# Side-chain replacements at a nanobody interface with a CUT domain protein

The nanobody covered a largely helical surface of a CUT domain-containing protein from Lophotrochozoa, where aromatic and aliphatic side chains lay beside a polar, acidic C-terminal stretch. All structures and binding effects were computed; no nanobody was made or assayed.

Target sequence: QQHLEAHLNISTEELVKRVREFLGRFSISQRLFGEKVLGLSQGSVSDLLARPKPWCVLTQKGREPFARMKMFLEDQDG

Starting nanobody: QVQLVESGGGMVQPGGSLRLSCAASGFAFRLFPMSWVRRAPGKGPEWVSTIYLDPSNVNYADSVKGRFTISRDNAKNTLYLQMNSLKPEDTALYYCAADLKVVGEYHWGQGTQVTVSS

Computed backbone of the complex, before any changes:
């Protein structure tokens, strides 16, 4: 394995804010987004979008939904 | 499972028009960028156009800009390519492509043939 990534912080709060704005702008339900993009149930995605934990306290698995959010948003910027 | 089925190809004279369609199923079509890619005889794939979740956000290869228009109908899960002012060099097998990067999948249809000749 390569050296561990040294990124100290991704702003999970900012990422979630951008996702919520995007979902609202394009009328995408949290259920659809959670199931088809994040692989999460509606309850899990609702909690994650309402109360994102800071990146630095998340486990590797807990970080995965945020990495997917980032990738999804970047994919929309052409 | 993901299916992409292209249609609308055919033979047309130079200067003519065709409209290609791509019926999509098996994924949340509206959430992902969609592209057209073409393969002319004896050549590798050439990117033609991409449309994003925001249907006003579109990009074109220089070779088709001003002549081709990509669009999507999310209610029908259908991608379109309106091709005007066709030239012999547009002759190719046209593929619909879905890049589902977030889930690590990339899908292509079987293609629809466009032939532009006198």
């Amino acid at each position: 394995q390569q050296h561990l990534e040294a990124h100290l912080n991704i702003s999970t709060e900012e990422l979630v804010k951008r996702v919520r704005e995007f979902l609202g702008r394009f009328s995408i339900s949290q259920r659809l987004f959670g199931e088809k993009v994040l692989g999460l149930s509606q309850g899990s995605v609702s909690d994650l979008l309402a109360r994102p934990k800071p990146w630095c306290v998340l486990t590797q698995k807990g970080r995965e939904p945020f990495a997917r959010m980032k990738m999804f948003l970047e994919d929309q910027d052409g | 499972q993901v299916q992409l089925v292209e249609s609308g190809g055919g033979m047309v004279q130079p200067g003519g028009s065709l409209r290609l369609s791509c019926a999509a199923s098996g994924f949340a079509f509206r959430l992902f960028p969609m592209s057209w890619v073409r393969r002319a005889p004896g050549k590798g794939p050439e990117w033609v156009s991409t449309i994003y979740l925001d249907p006003s956000n579109v990009n074109y290869a220089d070779s088709v800009k001003g002549r081709f228009t990509i669009s999507r109908d999310n209610a029908k899960n259908t991608l379109y390519l309106q091709m005007n002012s066709l030239k012999p060099e547009d002759t190719a097998l046209y593929y619909c492509a879905a890049d589902l990067k977030v889930v690590g999948e990339y899908h292509w249809g079987q293609g629809t043939q466009v032939t532009v000749s006198s």

Numbering is sequential along each chain and follows no antibody scheme. Each variant was compared with the current lead, initially the starting nanobody.

## The acidic stretch and its neighboring loops

Y52->R in CDR2 produced a large predicted gain and became the current lead. Tyrosine had rested against target Q76 and G78. Arginine kept those contacts and hydrogen-bonded to the backbone of target D75 and D77, suggesting that its long, positive side chain suited this acidic stretch.

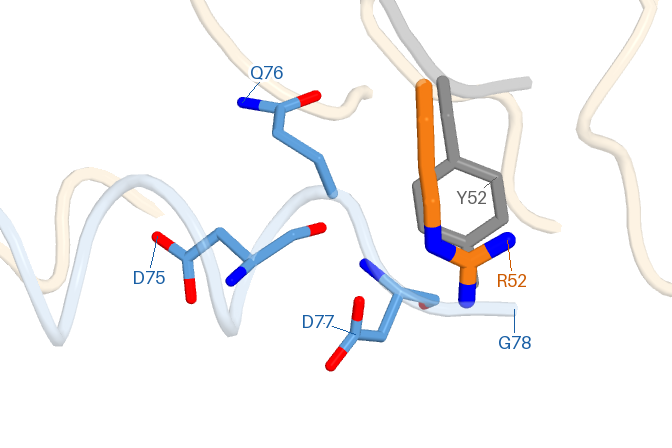
Y52->R beside target D75 to G78, with the old side chain gray, the new one orange and target residues blue. Each close-up shows one of several predicted models, with close polar atoms joined by dashes; a bond that most other predictions lack is treated as absent in the text.

P33->T in CDR1 was computed to be unfavorable. Threonine hydrogen-bonded to target D75, which proline had simply leaned against. However, binder L31 lost its backbone hydrogen bond to target Q76, and binder D99 came near the like-charged D75, possibly outweighing the new bond.

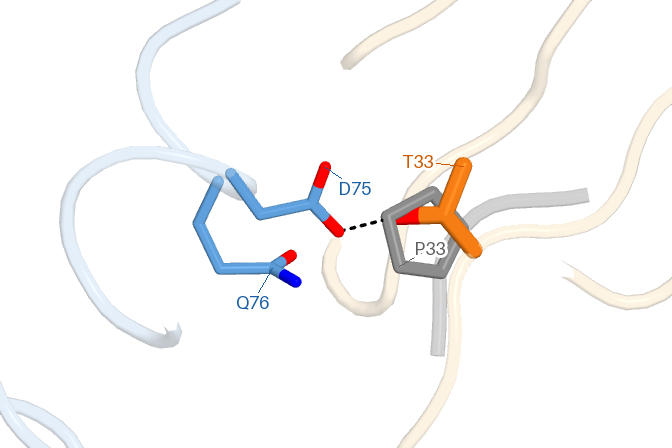
P33->T with target D75 and Q76.

Together, R30->I, R52->Y, K101->R and V103->T were predicted to weaken binding greatly. Binder positions 30 and 52 lost their hydrogen bonds to the target backbone, position 101 exchanged a salt bridge with target D75 for a backbone hydrogen bond, and position 103 remained peripheral. The loss could not be assigned to one replacement.

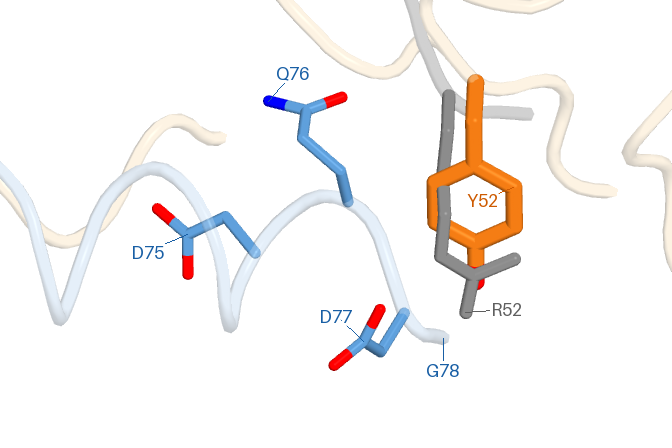
R52->Y with target D75 to G78.

## The hydrophobic patch and its rim

Predicted affinity fell with L53->M in CDR2. Like leucine, methionine contacted target F22, F26 and I28 and made a backbone hydrogen bond to Q76, although binder L31 lost contact with target K36. These similar contacts explained little; methionine's greater flexibility may have carried a cost.

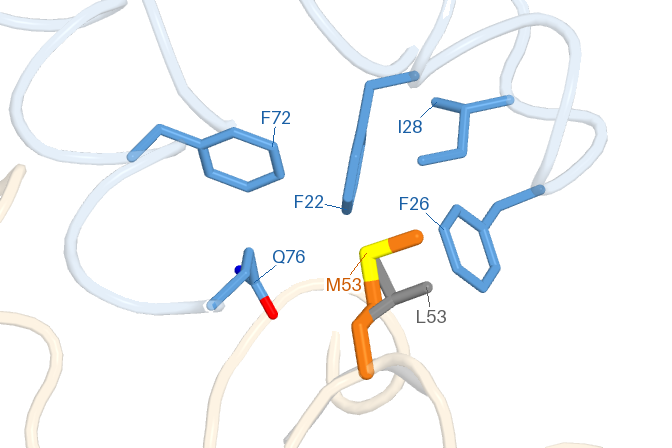
L53->M among target F22, F26, I28, F72 and Q76.

The combination of R30->I, P33->T, D99->S and V103->T was computed to be favorable, and all four were carried forward. Binder I30 settled against target I28, giving up arginine's hydrogen bond to the F26 backbone. Binder T33 and T103 only grazed the target, while S99 removed a negative charge near target D75.

Elsewhere, binder L31 gained target V37 but lost its bond to Q76, and binder L53 traded target F26 for F72. Removing the charge may have eased the accommodation of T33, but the individual contributions were unresolved.

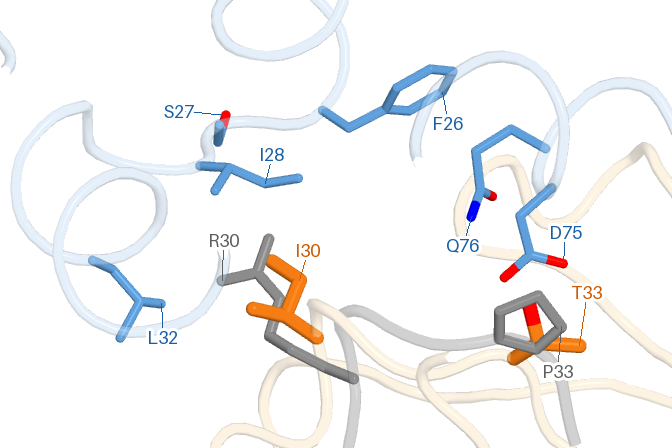
R30->I and P33->T with target F26, I28, D75 and Q76.

## Contacts around target F72, D75 and Q76

K101->R in CDR3 left predicted affinity essentially unchanged and was not retained. Arginine lay against target D75 as lysine had, and added a salt bridge. Such bridges often repay little more than the cost of shedding water.

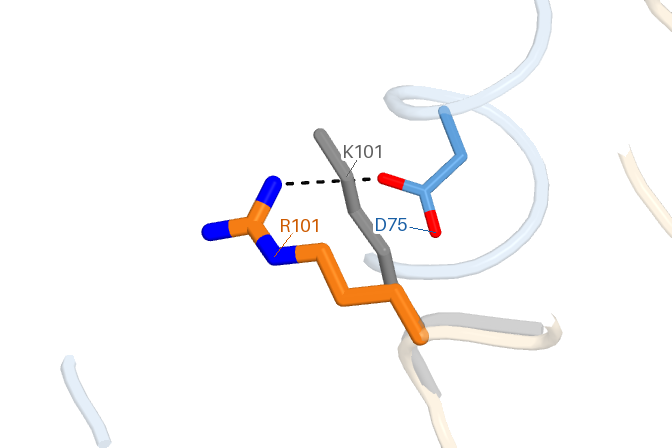
K101->R beside target D75.

N57->Y in CDR2 was predicted to be damaging. Asparagine had hydrogen-bonded to the backbone of target Q76, which tyrosine only brushed, and binder P55 lost contact with target F26. The compact amide probably fitted this polar site better than a ring.

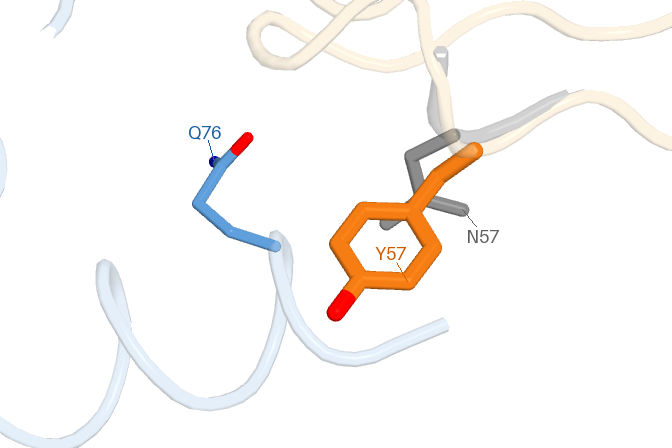
N57->Y beside target Q76.

L100->N in CDR3 was predicted to be tolerated, with no advantage over the current lead. Leucine's contact with target F72 gave way to a marginal one with V37. Binder V102 now reached F72, which may have compensated.

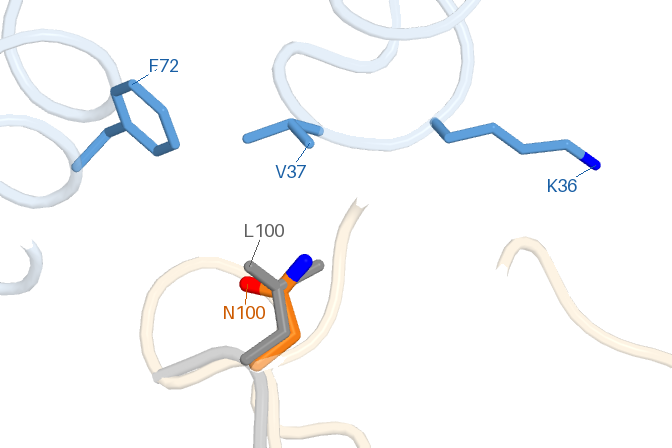
L100->N with target K36, V37 and F72.

A predicted loss followed K101->G. Glycine scarcely reached target M71 and D75, whereas lysine had lain along D75, and binder L100 lost target F72. A long side chain here may both supply contact and steady the loop.

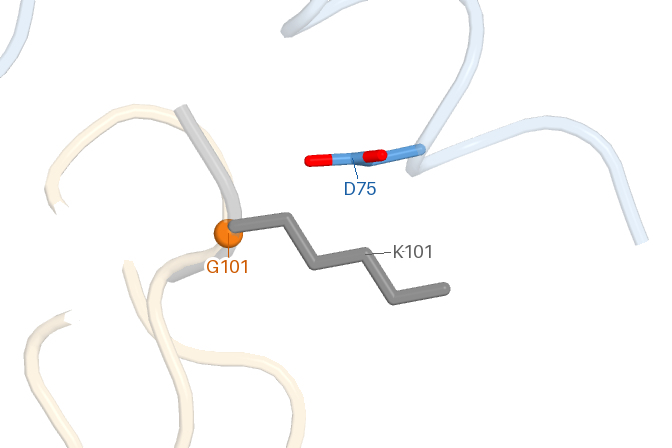
K101->G beside target D75.

## CDR1 and CDR2 across the site

The variant combining L31->Q, T33->E, P55->L and K101->N was computed to be strongly unfavorable. It could not be placed reliably on the target, so its contacts were unknown. Plausible causes included a polar group where binder L31 had met target I28, L32, K36 and V37, and a more negative surface facing target D75.

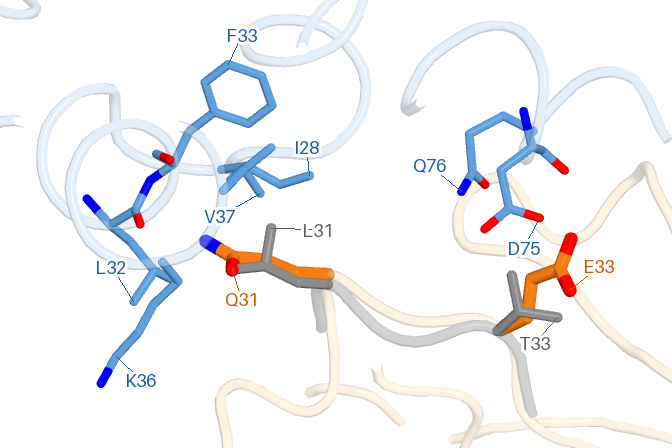
L31->Q and T33->E, laid onto the earlier design's pose, with target I28, L32, V37, D75 and Q76.

Predicted affinity fell sharply when L31->I, L53->H, D54->P and T103->G were combined. Binder position 31 shifted from target L32, K36 and V37 toward F22 and F72. Binder H53 lost target F22 but added hydrogen bonds to Q76 and the F72 backbone. Binder P54 met target F22 and F26, and G103 stayed marginal. The rearranged packing may have been responsible, though no replacement was isolated.

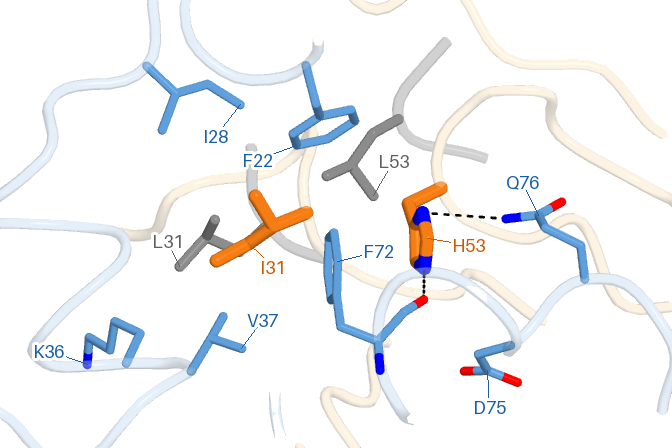
L53->H and L31->I with target F22, I28, K36, V37, F72 and Q76.

R52->Y alone was predicted to be neutral, and arginine stayed. Tyrosine contacted target Q76 and G78 but lacked the bond to the D75 backbone. In this background arginine no longer bonded to target D77, perhaps explaining why its earlier advantage had faded.

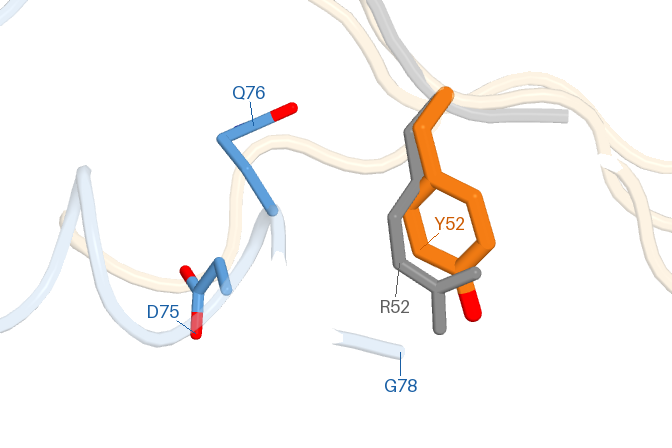
R52->Y with target D75, Q76 and G78.

I30->Y in CDR1 brought a large predicted loss. Tyrosine kept the contact with target I28 and added L32, but binder L31 lost L32 and binder L100 lost target F72. The bulky ring may have displaced packing elsewhere.

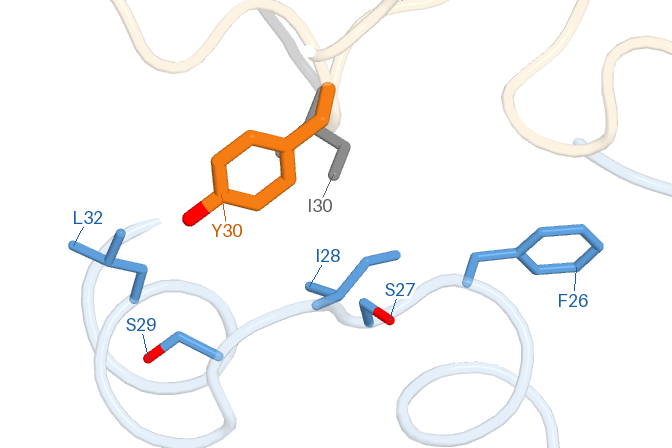
I30->Y near target F26, I28 and L32.

## The phenylalanine cluster and adjoining polar residues

L53->I was predicted to strengthen binding and entered the current lead. Isoleucine preserved leucine's contacts with target F22, F72 and Q76, including the backbone hydrogen bond, and added F26 and I28. Binder T33 gained a hydrogen bond to target Q76, while binder V102 lost target V37. Branching at the beta carbon, next to the backbone, apparently suited this site.

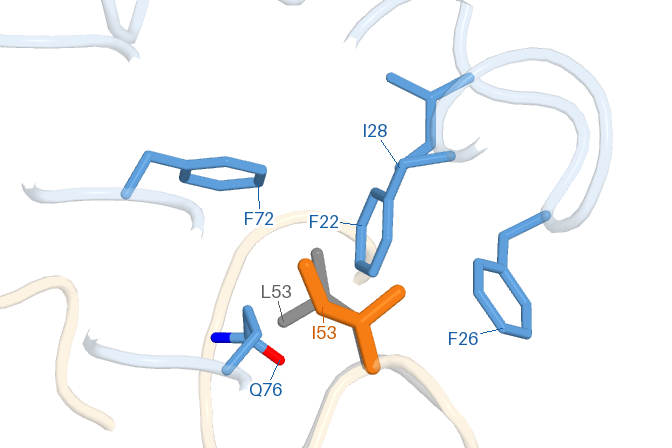
L53->I among target F22, F26, I28, F72 and Q76.

Combining R52->Y, I53->L, S99->D and K101->R was predicted to be severely damaging. Binder position 53 lost target F26 and I28, and binder positions 52 and 33 lost their hydrogen bonds. Binder D99 made no stable contact, while R101 formed a salt bridge with target D75. Restoring leucine probably contributed, given the preceding variant, but need not explain the whole loss.

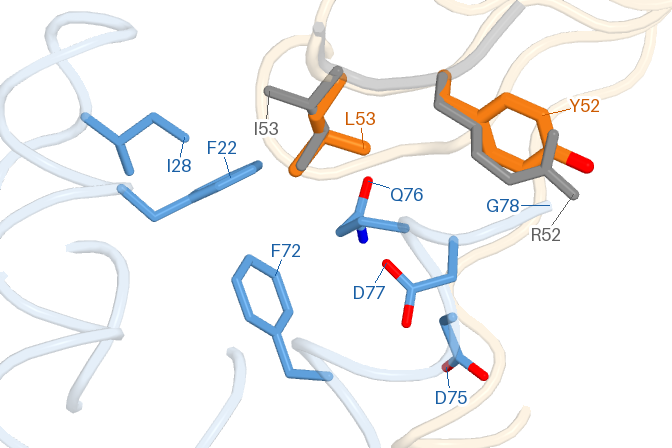
I53->L and R52->Y with target F22, I28, F72 and D75 to G78.

On its own in the current lead, K101->R again made no appreciable predicted difference. It added a salt bridge to the existing contact with target D75, and lysine was retained.

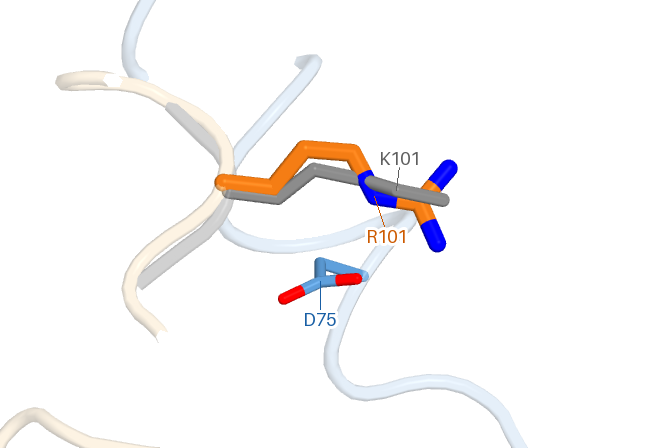
K101->R next to target D75.

Predicted affinity held steady with I53->T, which was not adopted. Threonine kept target F22, F26 and the backbone bond to Q76, but lost I28 and F72. Its beta-branched shape and a further hydrogen bond to Q76 may have offset the reduced packing.

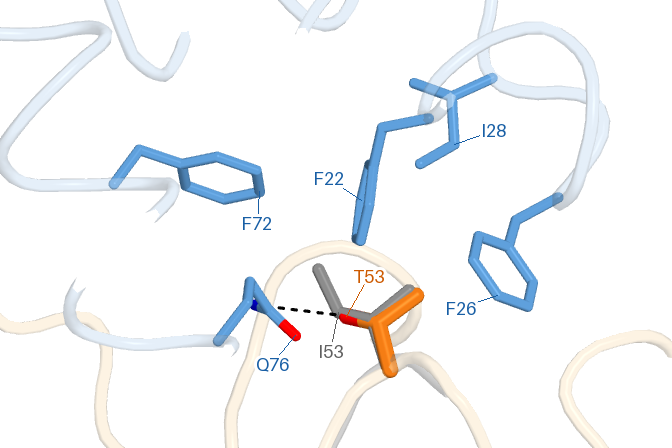
I53->T among target F22, F26, I28, F72 and Q76.

I53->V was predicted to be tolerated without benefit, so isoleucine remained. Valine also kept target F22, F26 and Q76 while losing I28 and F72. Because valine lacks threonine's hydroxyl, their shared branching seemed the simpler explanation, although in both variants binder K101 also gained a backbone hydrogen bond to target D75.

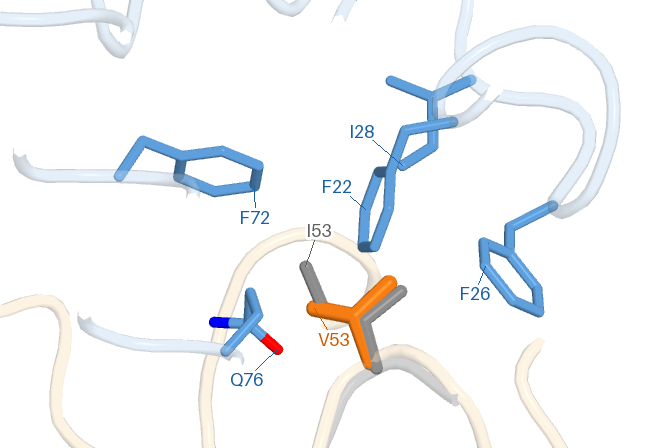
I53->V among target F22, F26, I28, F72 and Q76.

## The whole interface

The best design carried R30->I, P33->T, Y52->R, L53->I, D99->S and V103->T. It showed a large predicted gain over the start, with a confidently modelled interface.

Final nanobody: QVQLVESGGGMVQPGGSLRLSCAASGFAFILFTMSWVRRAPGKGPEWVSTIRIDPSNVNYADSVKGRFTISRDNAKNTLYLQMNSLKPEDTALYYCAASLKVTGEYHWGQGTQVTVSS

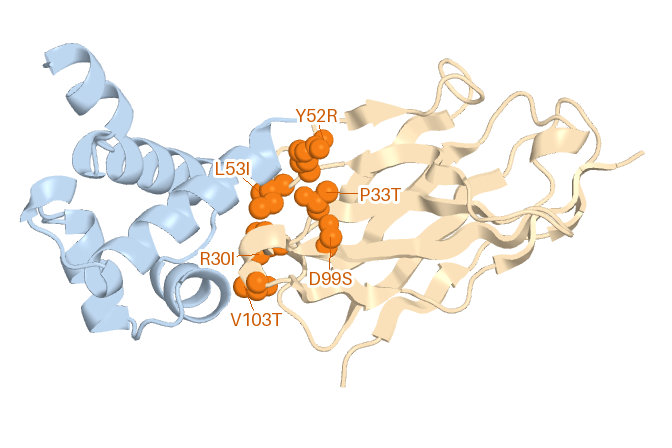
The final complex, with the target pale blue, the binder pale orange and side chains that differ from the start as orange spheres.

The predictions favored aliphatic packing over the target's hydrophobic patch: a beta-branched residue at binder position 53 against target F22 and F26, isoleucine at 30 against target I28, and leucine at 31 reaching target L32 and V37, although 31 was never varied alone. Along target D75 and Q76, they favored hydrogen bonding to the backbone from binder N57 and, depending on background, R52, together with lysine or arginine at 101.

In the binder, the predictions argued against tyrosine at 30 or 57, methionine at 53, glycine at 101 and, less certainly, acidic residues facing target D75. An added hydrogen bond or salt bridge did not reliably raise predicted affinity, particularly when neighboring contacts were lost.